Student: The target is a SnoaL-like domain-containing protein, or possibly one domain of it: MLDRAGYERYLAAFNARDYDGVADFYVDPPRMEFFGIVITTREELKAFYAWLHSCVKETVSIHNFAASDTATAVDAIVRIEALRDLTRDELDAKGATGFFPIRAGEVQEIRQFIFYTTRAGQIEKVECALPPPLAA

The starting binder is a nanobody: DVQLVESGGGVVQPGGSLRLSCVASGYDSIILLMGWYRQAPGKEREKVAHINYLGSTDYADSAKGRFTISRDESKNTVYLQMNSLRPEDTAAYYCRATFWMKGDEYWGQGTLVTVSS

Backbone model:
């Protein structure tokens, strides 16, 4: 089971930019899809986050949490602060057709339902949905 | 499909006020951020103010204390109230928006603000 304590360790590795530690939470090979980018190797996973975090400061906060032997569900606030411009041309060169262009200093704060399919406490699949905003 | 339409620009004397509006239409996704950039002749486009999905606002140093961004509650419209205008605020003002899972750059066509005595 990927329980609350395990997920907090995952986020701690993420926030420390320990992408080997992040990758250890995934089955090998991983399969993830973000903004048109498909990740199918451990090396691609590490490269994706290294690139993303060169452009943005990303912080994930847990609003609510549930887990079972085969799933972890997180009601999360994802804060993305743009550290530099990320233009349409650079995104296209990267194959990230679904990712929006950002400008330095822009701050996105997005509530997401993140669903992790797990086996033996490792992540097999990640899915996201965008719920309505929280009441003020 | 997506359109951002600015209005409210014009000519005003120093110390005057203007209110800009931007209406977003033609989208089928959630607005993550709306805001304002400006570009004076010969200068790079610069941030003025934005408001994000959760309602948090941010301002460039040049705008703080003089400009206020606000948003229609359930809607696709943002406003920029500009008070105590100075000649250095003269620029084309552009609306910007970003949307969940939409990868294009979205800008309005601009509205001109001229501050002159």

Where do they meet?

Tutor: Mainly along the target's strand from G105 to Q112 and the preceding loop, which holds F100, P101 and R103. Target residues F35, I77, R88, L130 and P131 also take part. Numbering is sequential along each chain, with no antibody scheme. All structures and outcomes here are predictions, untested by experiment.

Student: The first trial is T98G, in the binder's CDR3. The threonine rests on target F100 and hydrogen-bonds to Q108. What happens without it?

Tutor: The design is predicted to bind better and becomes the running best. Glycine only grazes F100, and binder L33 loses contact with Q108, but binder G103 gains a backbone hydrogen bond with target T97. Removing the side chain may let CDR3 settle more comfortably.

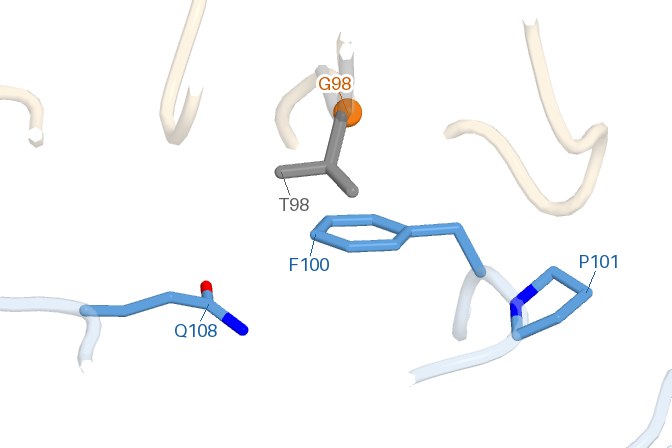
T98G beside target F100, P101 and Q108, with the old side chain gray, the new residue orange and the target's residues blue. Only one of the repeated predictions is pictured each time, with dashes for its possible hydrogen bonds; the text follows the consensus of the predictions, so the two can differ.

Student: With T98G carried forward, what about L33M in CDR1? The leucine lies against target E106.

Tutor: It underperforms the running best in silico, so leucine stays. Methionine contacts target F100 instead of E106. A flexible, unbranched chain may fill this space less well.

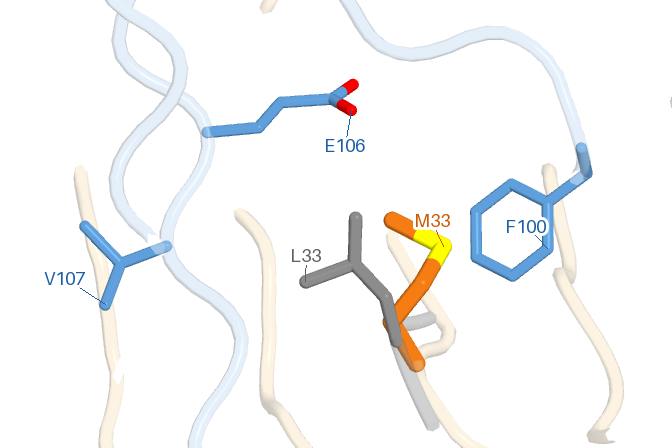
L33M with target F100, E106 and V107.

Student: How does K102L fare? This CDR3 lysine only brushes the target loop from T97 to F100.

Tutor: The prediction is essentially level, and lysine is kept. Leucine is similarly peripheral. Binder W100 trades target C128 for F35, and the backbone bond to target T97 disappears. The side chain at 102 seems to contribute little.

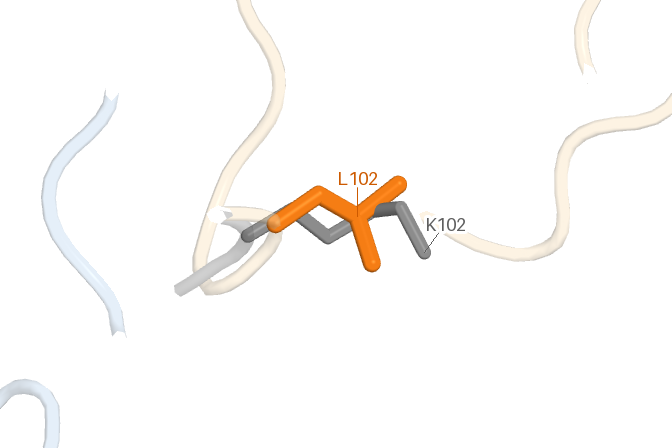
K102L, with no target residue near enough to be drawn.

Student: And G98L, where the binder's glycine just skims target F100?

Tutor: That comes out far behind in the prediction, with no reliable pose from which to read contacts. Leucine could in principle pack against an aromatic ring, but there is probably too little room.

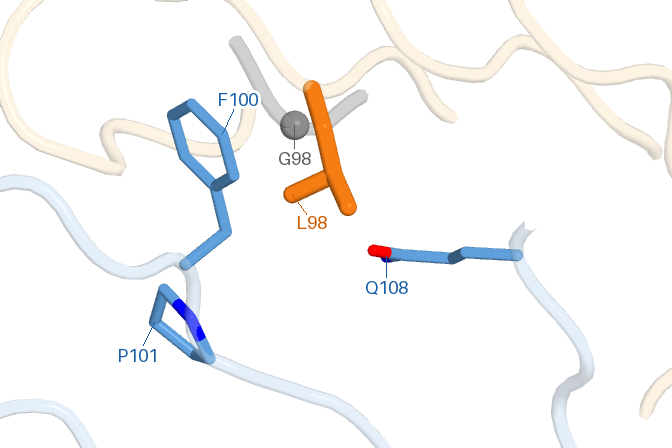
G98L with target F100, P101 and Q108.

Student: In CDR2, N52 hydrogen-bonds to target E109 and the backbone of V107. What does N52L do?

Tutor: It is predicted to bind worse. Leucine leans on V107 but makes neither bond, and binder W100 loses target C128. Leucine is close to asparagine in size, so the missing polar group is the likely cause.

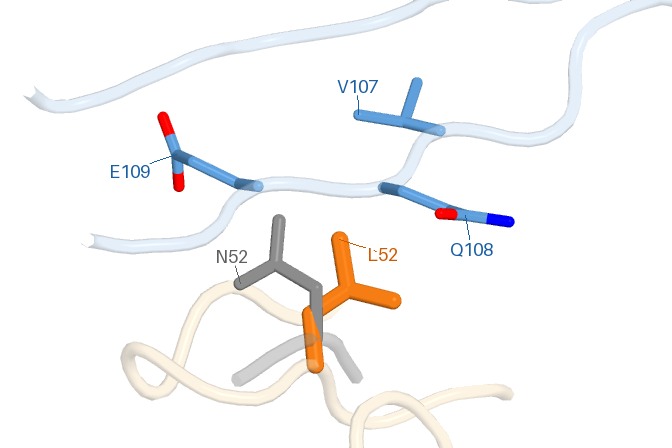
N52L with target V107, Q108 and E109.

Student: What about G98K, replacing that glycine's faint contact with target F100 with a long, charged side chain?

Tutor: It underperforms badly in silico and yields no trustworthy complex. Since glycine beats threonine, leucine and lysine in the predictions, space appears to be the main constraint.

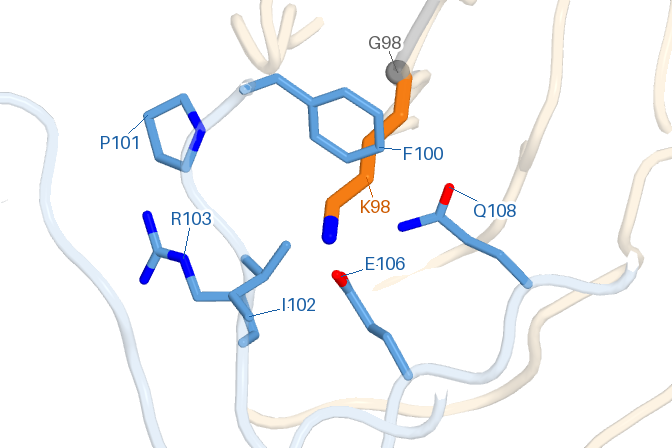
G98K laid onto the earlier design's pose, with target F100, P101, I102, R103, E106 and Q108.

Student: R96, in CDR3, packs and forms a salt bridge with target E106, and hydrogen-bonds to the backbone of P101. It also sits near the like charge of target R103. How does R96T compare?

Tutor: It is predicted to bind far worse, and its placement is uncertain. Threonine is short and uncharged, so any relief from repulsion presumably counts for less than the arginine's bonds.

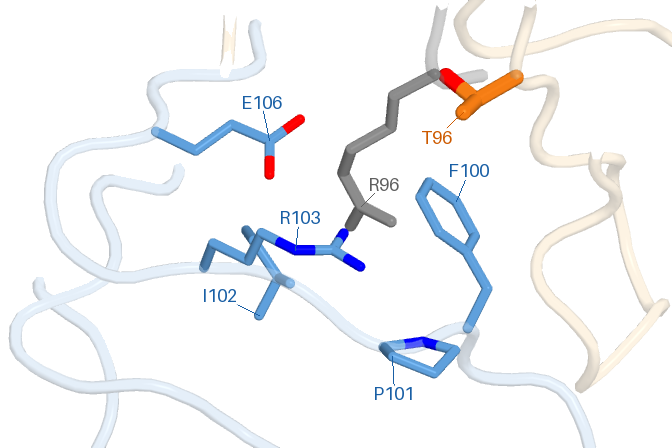
R96T with target F100, P101, I102, R103 and E106.

Student: Suppose N52H puts another polar residue where the asparagine bonds to target V107 and E109?

Tutor: The design falls far behind in the prediction, without a dependable pose. Histidine can hydrogen-bond, but its ring is bulkier and presents its polar atoms differently. The position seems to need asparagine's shape as well as its polarity.

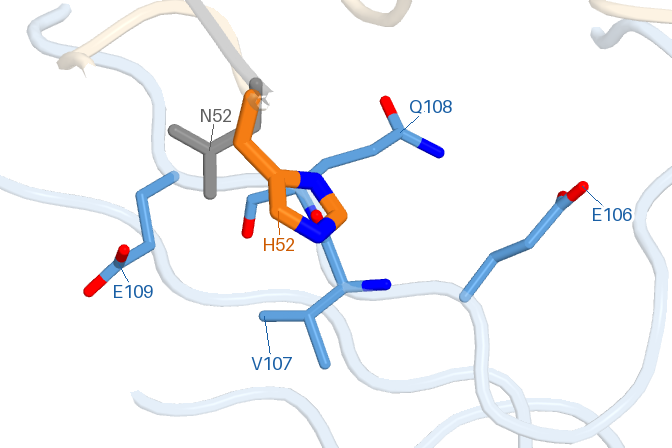
N52H laid onto the earlier design's pose, with target E106, V107, Q108 and E109.

Student: The binder's E105, in CDR3, touches target P101 and forms a salt bridge with R103. What comes of E105F?

Tutor: Predicted binding is much worse, and no convincing arrangement emerges. Phenylalanine cannot balance the charge of target R103, which may matter especially with binder R96 so close.

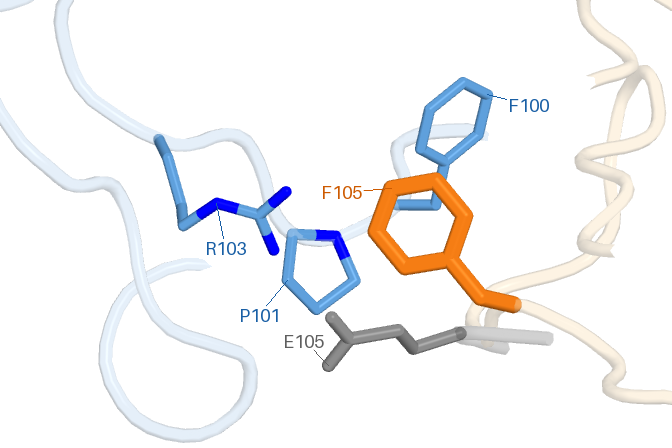
E105F with target F100, P101 and R103.

Student: How about L54F in CDR2? The leucine sits against target I77 and E109.

Tutor: It underperforms by a wide margin in silico, leaving the binding geometry unresolved. Both residues are hydrophobic, so the larger, rigid ring may simply not fit.

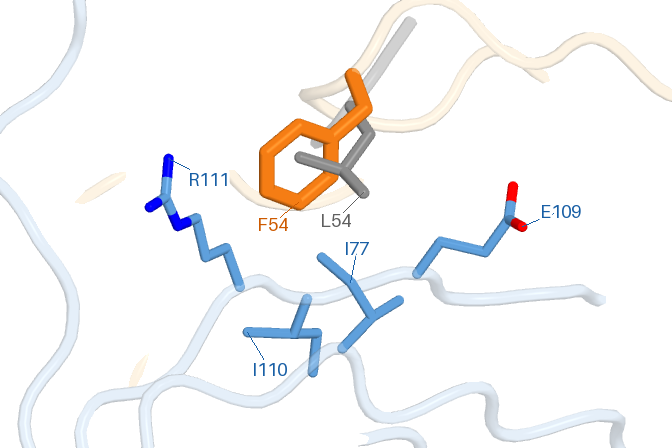
L54F laid onto the earlier design's pose, with target I77, E109, I110 and R111.

Student: And I30F in CDR1, where the isoleucine meets target L130?

Tutor: This too is predicted to bind far worse. With no credible pose, the contacts cannot explain it, though crowding near L130 is plausible.

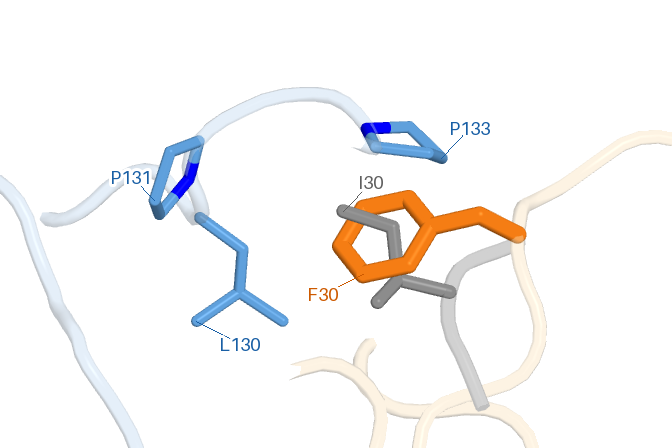
I30F with target L130, P131 and P133.

Student: The backbone of binder G103, in CDR3, hydrogen-bonds to target R88 and to the backbone of T97. What does G103P do?

Tutor: It comes out ahead in the prediction and joins T98G in the running best. Proline keeps the R88 bond and, lacking a backbone NH, packs against T97 instead of bonding to it. Binder K102 gains a backbone bond with target F100, M101 reaches target G98, and W100 exchanges target C128 for I110. Proline may hold CDR3 in a shape that suits the target loop.

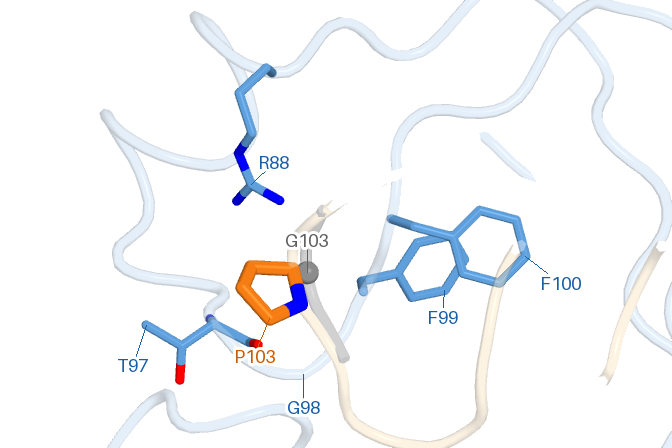
G103P with target R88, T97, G98, F99 and F100.

Student: On that design, what about R96W? The arginine still bonds to target P101 and E106, close to R103.

Tutor: It underperforms the running best in silico. Tryptophan finds target F100 but gives up the backbone bond and the salt bridge. Aromatic packing apparently compensates only in part.

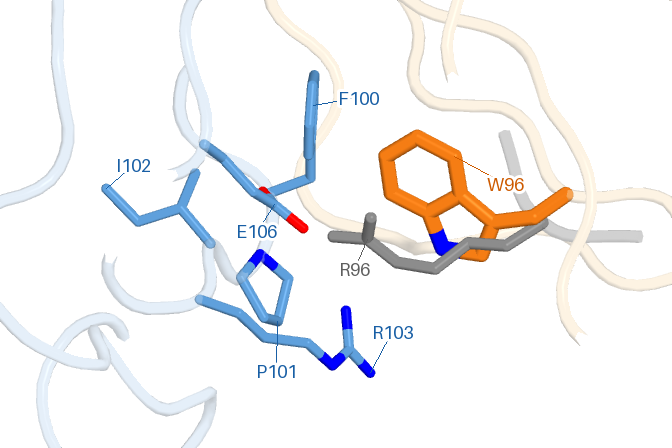
R96W with target F100, P101, I102, R103 and E106.

Student: R96E reverses the charge of that arginine, which pairs with target E106 but neighbours R103. Which way does it go?

Tutor: It lands far behind in the prediction, with no well-defined complex. Glutamate might attract R103, but it would probably repel E106 and cannot donate a hydrogen bond to the P101 backbone.

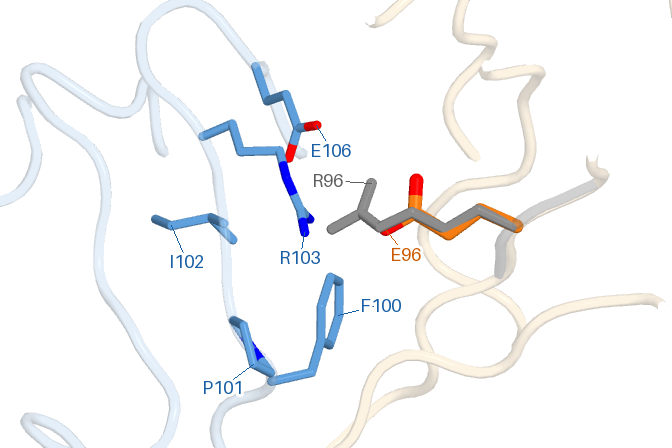
R96E laid onto the earlier design's pose, with target F100, P101, I102, R103 and E106.

Student: In CDR2, H50 rests against target E106. How does H50Y do?

Tutor: It is predicted to bind better, so the running best becomes T98G+G103P+H50Y. Tyrosine keeps the E106 contact and adds a hydrogen bond to the backbone of target V107, while binder L33 regains Q108. The hydroxyl's extra reach likely helps secure the exposed strand.

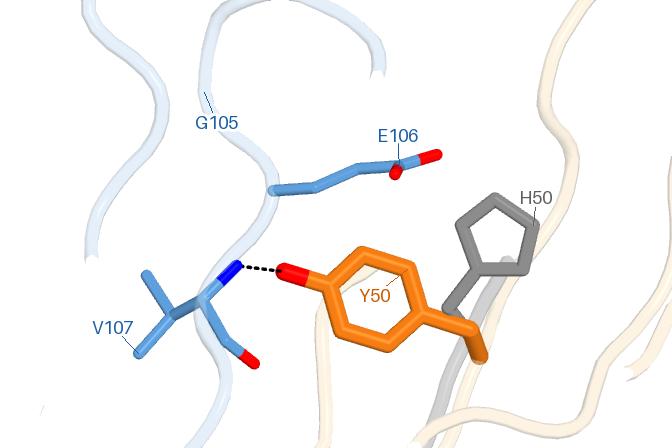
H50Y with target G105, E106 and V107.

Student: What about L32I in CDR1? The leucine nestles against target F100 and I110.

Tutor: The design comes out behind in the prediction, and leucine stays. Isoleucine retains both contacts and adds target Q108, and binder Y53 picks up L130, but N52 loses its bond to target E109. Branching nearer the backbone may shift the fit enough to outweigh the added packing.

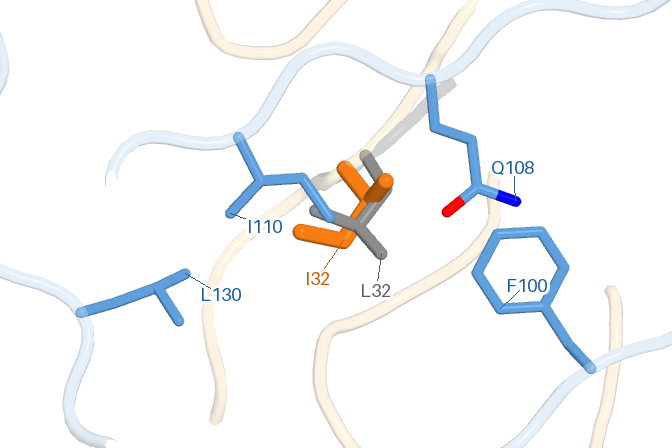
L32I with target F100, Q108, I110 and L130.

Student: And R96G, removing the side chain that bonds to target P101 and E106 and lies near R103?

Tutor: It is predicted to bind much worse, and its pose cannot be trusted. Glycine offers neither arginine's bonds nor tryptophan's packing, which may be why it suffers a large drop, as threonine and glutamate do.

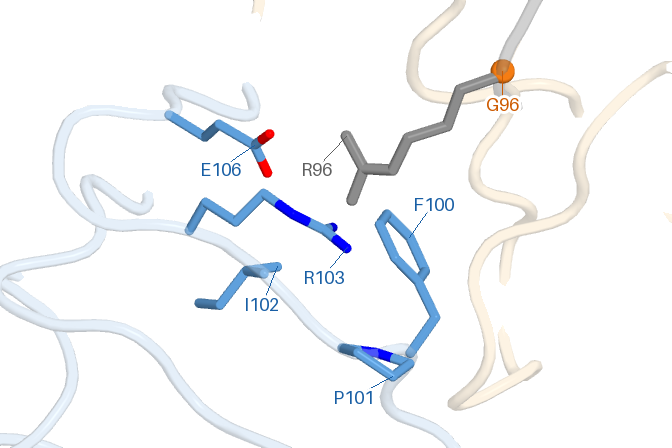
R96G laid onto the earlier design's pose, with target F100, P101, I102, R103 and E106.

Student: Which design is best overall?

Tutor: T98G+G103P+H50Y, which far outperforms the start in silico and has a confidently modelled interface. Its sequence is: DVQLVESGGGVVQPGGSLRLSCVASGYDSIILLMGWYRQAPGKEREKVAYINYLGSTDYADSAKGRFTISRDESKNTVYLQMNSLRPEDTAAYYCRAGFWMKPDEYWGQGTLVTVSS

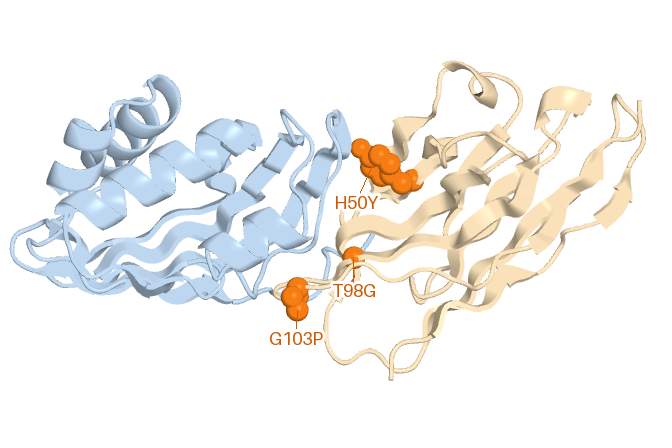
The final complex, with the target pale blue, the binder pale orange and the side chains that differ from the start as orange spheres.

Student: So what does this target want from a binder?

Tutor: The predictions favor precise polar pairing along its strand and the preceding loop. Binder R96 reaches target E106 and the P101 backbone, while binder E105 balances target R103. Binder Y50 and N52 bond to the target's V107 backbone, and N52 also to E109. Binder Y37 and S56 add bonds to target E106 and E109 respectively, though no trial tests them.

Around this network, the predictions favor the existing aliphatic side chains: binder I30 on target L130, L32 on F100 and I110, L33 on F100 and Q108, and L54 on I77. In CDR3 they favor glycine at 98 and proline at 103, while 102 accepts lysine or leucine.

They argue against bulk at binder 98, phenylalanine at 30 or 54, and replacing R96, N52 or E105. Even conservative changes at 32 and 33 fall behind in the prediction, so extra packing is best avoided when it costs a well-placed hydrogen bond or salt bridge.